The target was a predicted SnoaL-like aldol condensation-catalyzing enzyme from Glycomyces.

Target sequence: MTTDKKQIIRTALAELFGSGGTDALEPYLKDDFTDRGPGIVASGKDEWLEAVRRIPAADMKIEIRLLLEDGDHVTMLSRRWLPWAGHWIAAADVWRFEGDRIAEHVEVFQPIPEDAAAPVPHSLMP

Starting nanobody, numbered sequentially rather than by an antibody scheme: QVQLVESGGGLVQTGDSLRLSCAASGRTFLIPMMGWFRQAPGKERELVAAIRNYKDKTYYADFAKGRFTISRDNAKNMLYLRMSSLKPEDTAVYYCAASTRFTDDYDEKEFAYWGQGTQVTVSS

Here is the predicted structure of the unmutated complex.
């Protein structure tokens, strides 16, 4: 059976930014899963689960602009509302799978200018 | 890159009050938490108080509870520490610090950005 990696990610994000929960994602994380980004740096699944509980994800917003799968990688471009900053950010995320489990996640982001009400047509960025 | 600049330190008498200020500038959207630390001569730097930049949750070291109040003004990117009932043992350099992560561990290693410090001296 072929793993639907994009669907795993979509389901996980829907729960995380909906209720703040991680039940959908947890069984797909390797025990030695690593996360590297400005918000979370974790080495190991348990460390990551503890870190994510401290983030007010249910009060954030996410708008997925692109979600692509190529081999063992899923790549996302999104914009996110950070309630503590009162600000939108543009984010790129990459998840690397080993088999049907997620081994690694990397995130980078930058602020979206406050005048982002002037959209650029067909832009993957605001 | 975030810059932090403290002000409001000085020489005061036992029992006095003093308000410290910290101006944050730069990429401040990266700052979910801020705090105040202090370092007395010959001692290790220690947490005084911390505050989340979301729902203003606060934490105080035992020596600060009931005497010090941490607060933020998000519109001005300012952090404050109001200190009352000051004692000679409160004499220290006070540092503003900022974390790029939400954490329940208030060890100084969790804070990525630091000001240069402001001296508070409490005389008998």
């Amino acid at each position: 059976m072929t793993t639907d990696k994009k669907q795993i990610i979509r389901t996980a994000l829907a729960e995380l930014f909906g209720s703040g929960g991680t039940d959908a994602l947890e069984p797909y994380l390797k025990d030695d899963f690593t996360d590297r980004g400005p918000g979370i740096v974790a080495s190991g699944k348990d460390e990551w689960l503890e870190a994510v509980r401290r983030i007010p994800a249910a009060d954030m917003k996410i708008e997925i602009r692109l979600l692509l799968e190529d081999g063992d990688h899923v790549t996302m471009l999104s914009r996110r509302w950070l309630p503590w900053a009162g600000h939108w950010i543009a984010a790129a995320d990459v998840w690397r799978f080993e088999g049907d489990r997620i081994a690694e996640h990397v995130e980078v982001f930058q602020p979206i200018p406050e005048d982002a009400a002037a959209p650029v047509p067909h832009s993957l960025m605001p | 890159q975030v810059q932090l600049v403290e002000s409001g330190g000085g020489l005061v008498q036992t029992g006095d009050s003093l308000r410290l200020s910290c101006a944050a500038s730069g990429r401040t959207f990266l700052i979910p938490m801020m705090g105040w630390f202090r370092q007395a001569p010959g001692k290790e730097r220690e947490l005084v108080a911390a505050i989340r930049n979301y729902k203003d949750k606060t934490y105080y070291a035992d020596f600060a509870k009931g005497r010090f109040t941490i607060s933020r003004d998000n519109a001005k990117n300012m952090l404050y520490l109001r200190m009352s009932s000051l004692k000679p043992e409160d004499t220290a350099v006070y540092y503003c610090a900022a974390s790029t992560r939400f954490t329940d561990d208030y060890d100084e290693k969790e804070f990525a950005y630091w000001g240069q410090g402001t001296q508070v001296t409490v005389s008998s």

Every structure and binding outcome here came from computation, not experiment.

The first trial swapped the binder's phenylalanine 29 to alanine and lysine 55 to glutamate. Phe29, in CDR1, had packed against the target's Ile89, Phe109 and Pro111, while Lys55, in CDR2, had formed a salt bridge with its Asp59. The complex was predicted to form less readily. No reliable pose emerged, possibly through lost packing, repulsion from Asp59, or both.

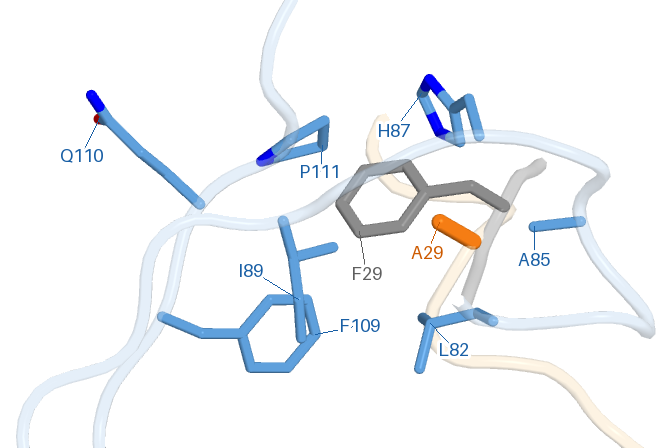
Phenylalanine 29 to alanine near the target's Ile89, Phe109 and Pro111, with the old side chain gray, the new one orange and target residues blue. Each close-up shows one of several predicted models, with close polar atoms joined by dashes; some don't hold up in repeat predictions, and the text doesn't count them.

Trial 2 returned to the start and swapped asparagine 53 to phenylalanine, replacing a CDR2 residue that hydrogen-bonded to the backbone of the target's Trp84. This binder was predicted to grip far better and became the working design. Phe53 packed against Trp84, suggesting that ring contact was worth more than the hydrogen bond. The binder's Arg27 gained a hydrogen bond to the target's Phe109 backbone, Phe29 reached its Gln110, and Leu30 its Pro38. The binder's Tyr54 left Trp84, and the Lys55 salt bridge disappeared.

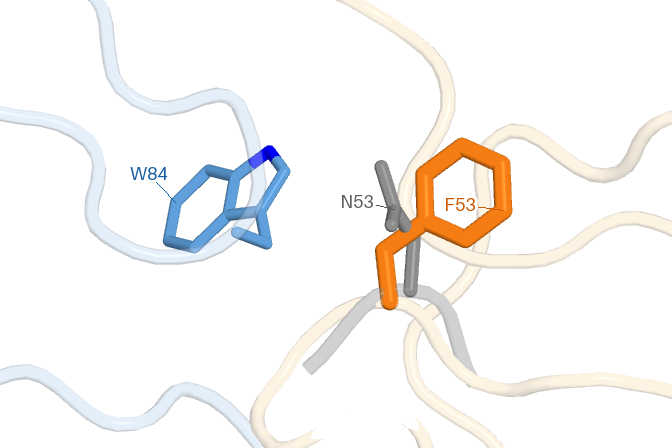
Asparagine 53 to phenylalanine beside the target's Trp84.

Trial 3 swapped phenylalanine 53 to leucine and tyrosine 54 to aspartate. Phe53 had rested on the target's Trp84, and Tyr54 on its Pro56, Asp59 and Pro83, hydrogen-bonding to Asp59. Predicted affinity fell sharply against the working design. The binder found no dependable placement, perhaps because two rings were gone and a negative charge faced Asp59.

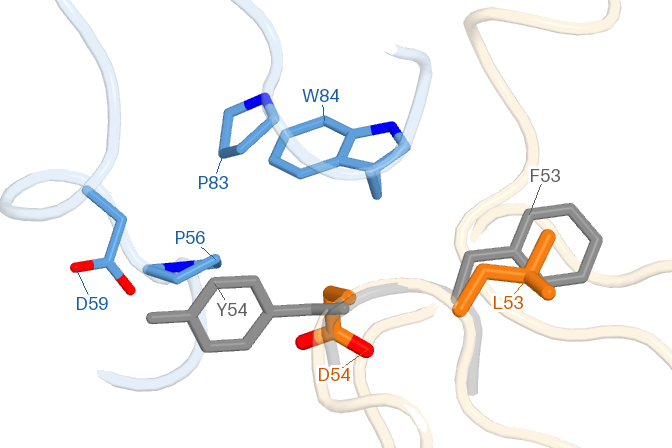
Tyrosine 54 to aspartate and phenylalanine 53 to leucine near the target's Asp59 and Trp84.

Trial 4 swapped phenylalanine 29 to isoleucine, where the ring had touched the target's Ile89, Phe109, Gln110 and Pro111. In sum, the change was predicted to be neutral, and it was not kept. Ile29 traded Gln110 for His87, and the binder's Arg27 added packing on Phe109. This largely hydrophobic strand surface apparently did not require an aromatic partner.

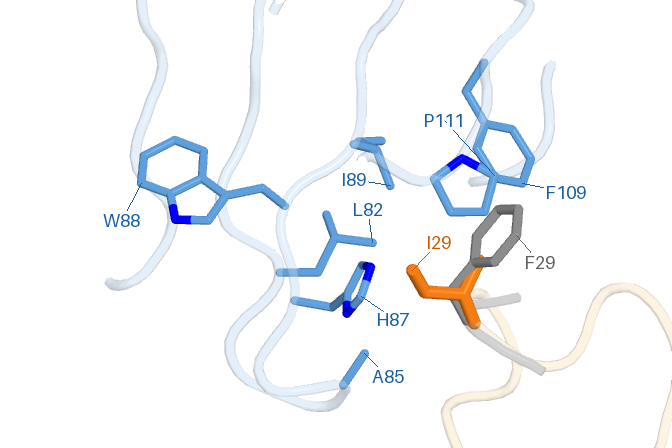
Phenylalanine 29 to isoleucine near the target's His87, Ile89, Phe109 and Pro111.

Trial 5 swapped tyrosine 54 to serine and threonine 103 to leucine. Tyr54 had bonded to the target's Asp59, while Thr103, in CDR3, had only grazed its Arg54. The complex was expected to form much less readily. No pose was trustworthy. Serine may have been too short to replace the ring, though leucine's part was not isolated.

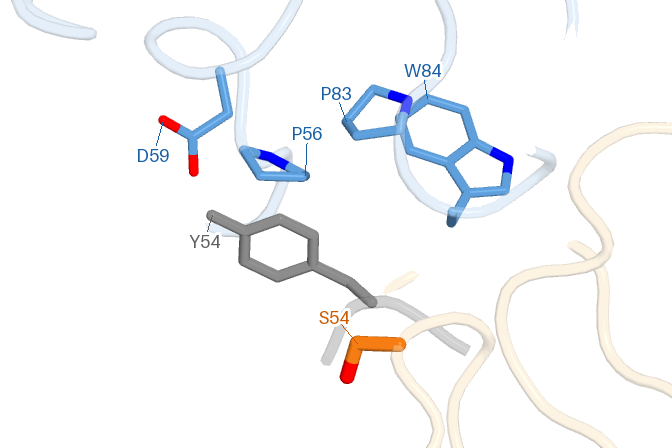
Tyrosine 54 to serine, overlaid on the earlier design's pose, near the target's Pro56, Asp59 and Pro83.

Trial 6 swapped tyrosine 54 to phenylalanine and phenylalanine 102 to tyrosine. Tyr54's hydrogen bond had gone to the target's Asp59, and Phe102, in CDR3, had nestled against its Arg54, Ile55, Pro56 and Trp84. The modelled grip was far worse, with no settled pose. Removing a bonding hydroxyl or adding one to a packed site could each have been responsible.

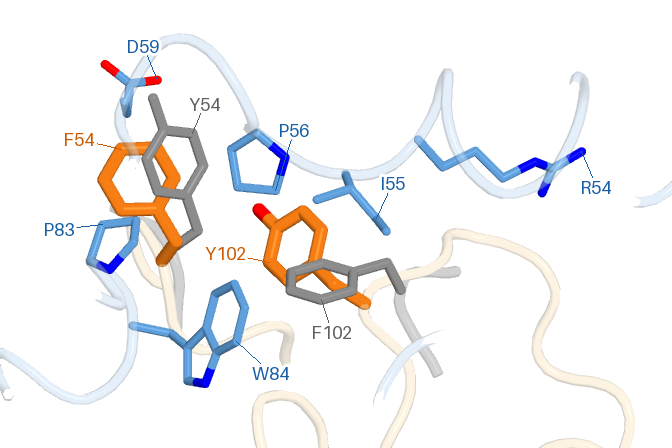
Tyrosine 54 to phenylalanine and phenylalanine 102 to tyrosine near the target's Arg54, Pro56, Asp59 and Trp84.

Trial 7 swapped leucine 30 to isoleucine and threonine 100 to arginine. Leu30, in CDR1, had packed on the target's Pro38 and Phe109, and Thr100, in CDR3, had brushed its Pro38 and Gly39. Computed affinity decreased steeply, and the placement became uncertain. Altered branching or a bulky charge might have disturbed the fit around Pro38.

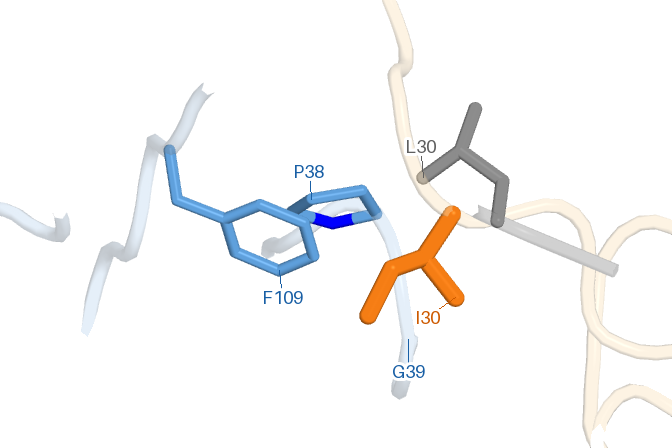
Leucine 30 to isoleucine near the target's Pro38, Gly39 and Phe109.

Trial 8 swapped phenylalanine 53 to tyrosine and threonine 103 to alanine, changing the binder's partner for the target's Trp84 and a faint contact with its Arg54. The prediction amounted to a large setback, without a convincing pose. The added hydroxyl may have fitted poorly, but alanine could also have contributed.

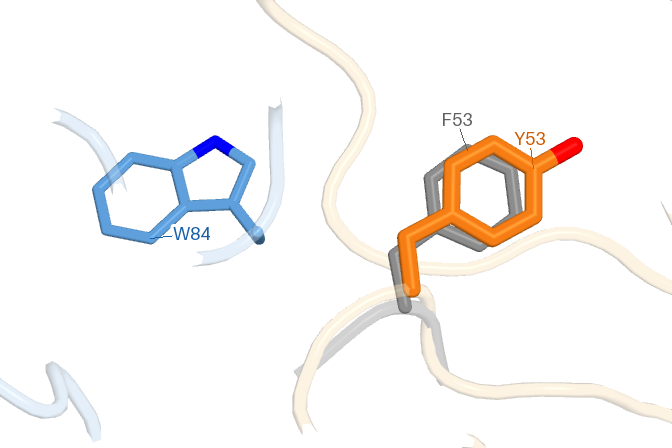
Phenylalanine 53 to tyrosine beside the target's Trp84.

Trial 9 swapped isoleucine 31, in CDR1, to phenylalanine and threonine 103 to proline. The old residues had skimmed the target's Trp84 and Arg54, respectively. The complex was predicted to form about as readily, so the working design stayed. Both new residues remained peripheral. The binder's Phe102 gained a backbone hydrogen bond to Arg54, perhaps offset by Phe29 leaving the target's Phe109 and Gln110, and Leu30 leaving its Pro38.

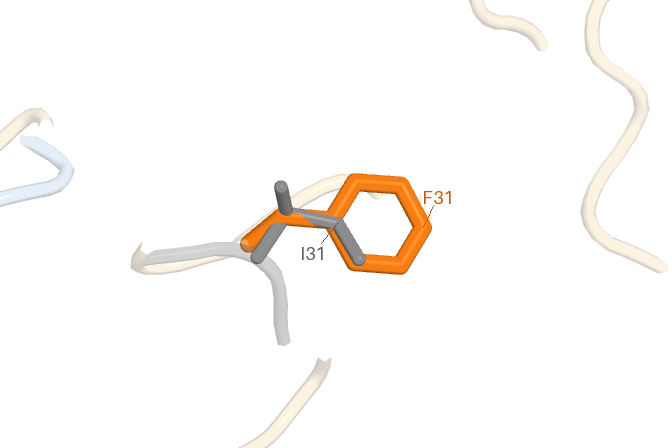
Isoleucine 31 to phenylalanine, with no target residue near enough to draw.

Trial 10 swapped arginine 27, in CDR1, to serine and phenylalanine 53 to leucine. Arg27 had bonded to the target's Phe109 backbone, and Phe53 had lain against its Trp84. This binder was expected to grip far worse and had no clear pose. Serine possibly lacked the reach, or leucine the flat face, to preserve those contacts.

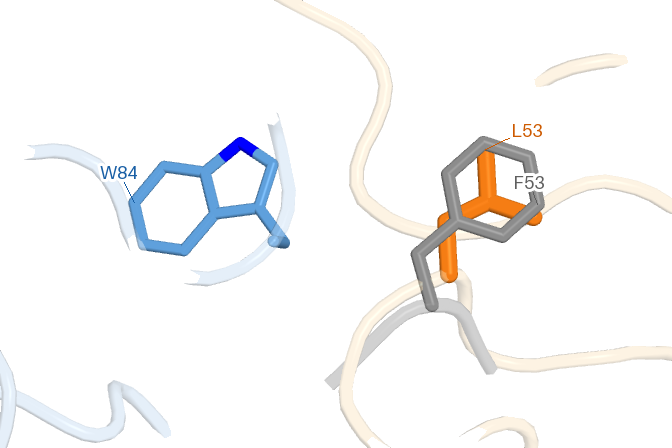
Phenylalanine 53 to leucine beside the target's Trp84.

Trial 11 swapped only tyrosine 54 to methionine, at the site touching the target's Pro56, Asp59 and Pro83. Predicted affinity dropped greatly, and no reliable pose remained. A flexible hydrophobic chain apparently could not replace a ring that also hydrogen-bonded to Asp59.

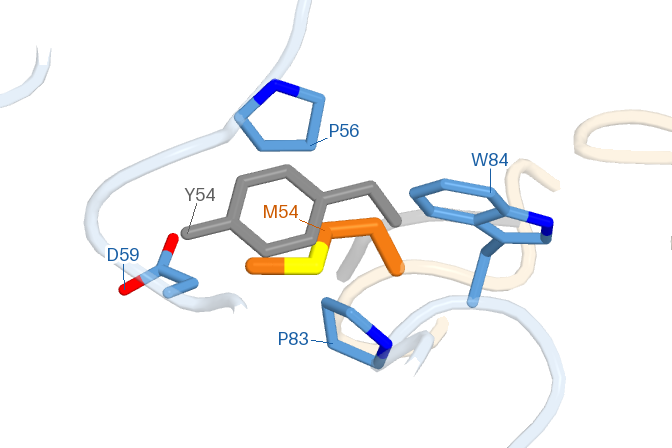
Tyrosine 54 to methionine near the target's Pro56, Asp59 and Pro83.

Trial 12 swapped phenylalanine 53 to tryptophan and tyrosine 54 to lysine, replacing the rings against the target's Trp84 and Asp59. Overall, this was a major predicted setback, with the binding position unresolved. Lysine offered a charge complementary to Asp59, but losing a ring at 54 or enlarging the one at 53 may have outweighed it.

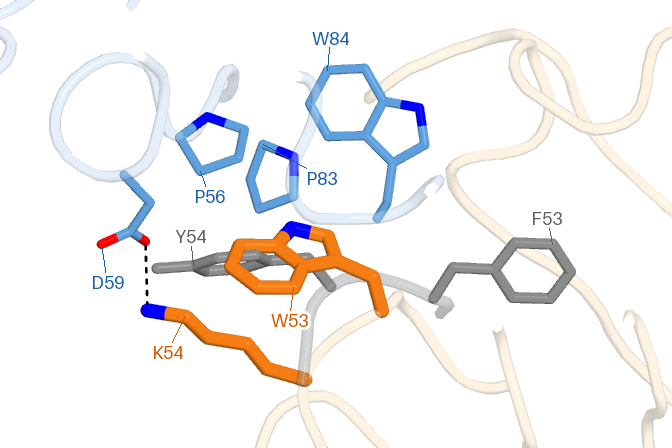
Phenylalanine 53 to tryptophan and tyrosine 54 to lysine near the target's Asp59 and Trp84.

Trial 13 swapped tyrosine 54 to histidine and phenylalanine 111 to tyrosine. Tyr54 had engaged the target's Pro56, Asp59 and Pro83, whereas the binder's Phe111, in CDR3, had made no lasting contact. The complex was predicted to form more readily, and both swaps entered the working design. His54 kept all three contacts and the Asp59 hydrogen bond, probably because it too had a ring able to donate one. Tyr111 made no lasting contact either, and the binder's Pro32 stopped packing on the target's Trp84. These contacts did not explain the gain, and neither swap was tested alone.

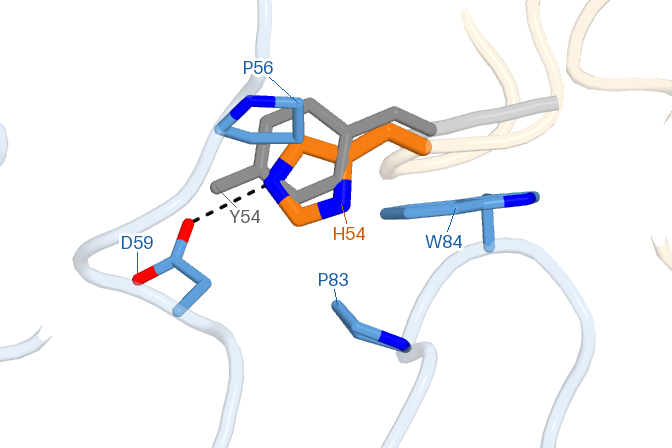
Tyrosine 54 to histidine near the target's Pro56, Asp59 and Pro83.

Trial 14 swapped phenylalanine 53 back to asparagine and phenylalanine 102 to tryptophan. Both old rings had touched the target's Trp84, with Phe102 also meeting its Arg54, Ile55 and Pro56. The modelled grip was much worse, and the pose was unreliable. The reversal undid an earlier gain, so tryptophan's own effect remained unclear.

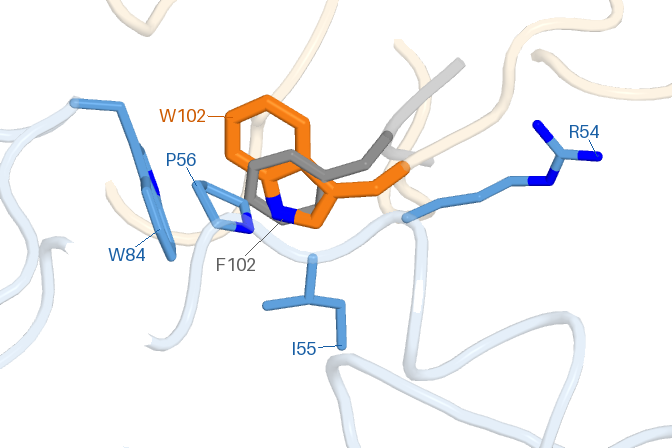
Phenylalanine 102 to tryptophan near the target's Arg54, Ile55, Pro56 and Trp84.

Trial 15 swapped phenylalanine 53 to tryptophan alone, again at the contact with the target's Trp84. Computed affinity decreased sharply, leaving no credible pose. Aromatic character was evidently not enough, and the larger ring may have been too bulky.

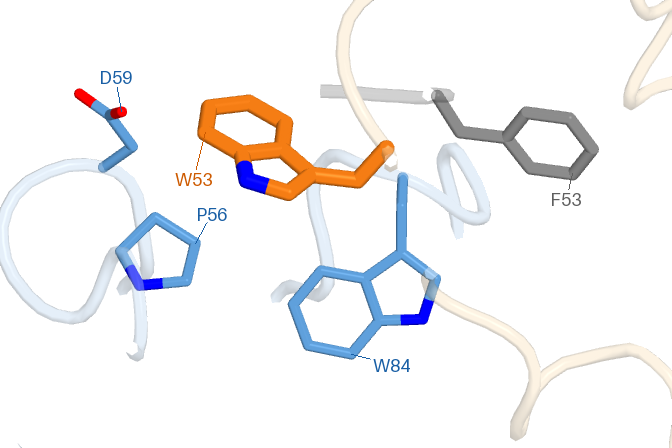
Phenylalanine 53 to tryptophan near the target's Pro56, Asp59 and Trp84.

Trial 16 swapped phenylalanine 29 to isoleucine and histidine 54 to arginine. Phe29 had covered the target's Ile89, Phe109, Gln110 and Pro111, and His54 had bonded to its Asp59. The predicted result was a large setback, with no firm placement. Since Ile29 had been tolerated earlier, suspicion fell on arginine, which could donate hydrogen bonds but lacked a ring.

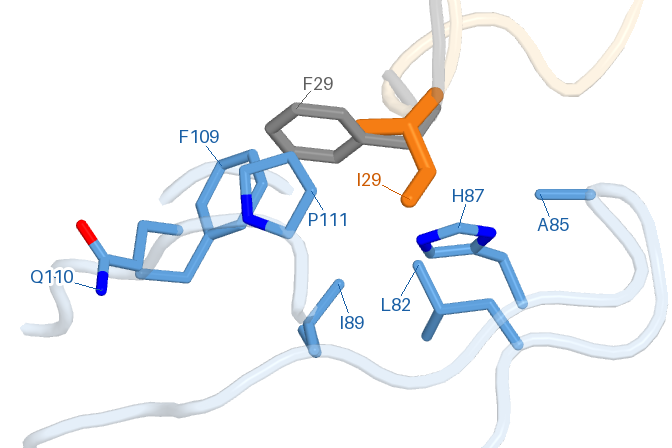
Phenylalanine 29 to isoleucine near the target's Ile89, Phe109, Gln110 and Pro111.

Trial 17 swapped phenylalanine 29 to isoleucine and proline 32 to lysine, both in CDR1. Phe29 had packed on the target's strand surface around Ile89 and Phe109, while Pro32 had only grazed its Trp84. The complex was predicted to form more readily, and both swaps were kept. Ile29 gave up Gln110 but added Leu82 and His87, and Lys32 packed on Trp84, plausibly laying its long chain along the ring. Ile29 alone had been neutral in an earlier working design, which hinted at a role for lysine without isolating it.

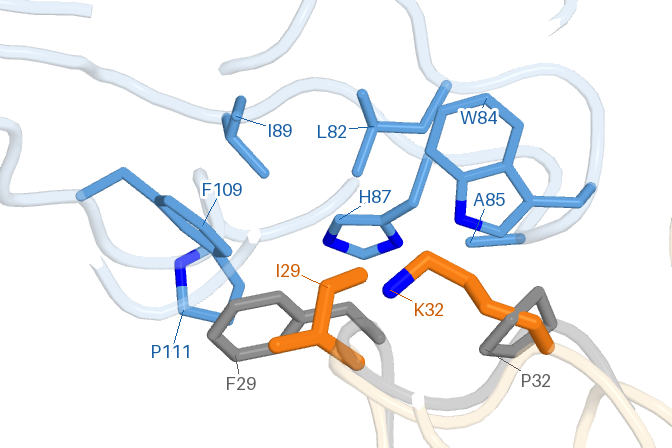
Phenylalanine 29 to isoleucine and proline 32 to lysine near the target's Leu82, Trp84, Ile89 and Phe109.

This was the best design overall, confidently modelled and predicted to bind far better than the start. It carried Ile29, Lys32, Phe53, His54 and Tyr111.

Final sequence: QVQLVESGGGLVQTGDSLRLSCAASGRTILIKMMGWFRQAPGKERELVAAIRFHKDKTYYADFAKGRFTISRDNAKNMLYLRMSSLKPEDTAVYYCAASTRFTDDYDEKEYAYWGQGTQVTVSS

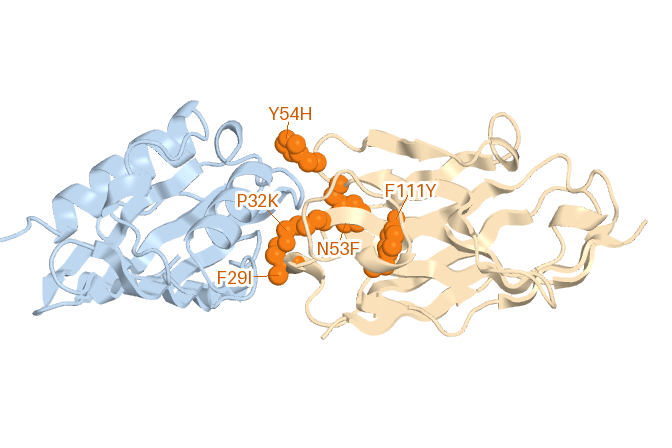
The final complex, with the target pale blue, the binder pale orange and side chains differing from the start as orange spheres.

The predictions favored surrounding the target's Trp84 loop with the binder's Phe53, Phe102 and Lys32. Phenylalanine was the preferred residue at binder position 53, and position 54 appeared to need a hydrogen-bonding ring, histidine or tyrosine, against the target's Pro56, Asp59 and Pro83. The target's strand surface around Ile89, Phe109 and Pro111 suited a sizeable hydrophobic residue at binder position 29, supported by Leu30. The binder's Arg27 and framework Asn74 added hydrogen bonds to the target's backbone at Phe109 and Ala85, respectively.

The predictions argued against tryptophan at binder position 53 and methionine at 54, each of which fared badly alone. Evidence from paired swaps also discouraged leucine or tyrosine at 53, charged, small or purely hydrophobic residues at 54, and larger rings at 102.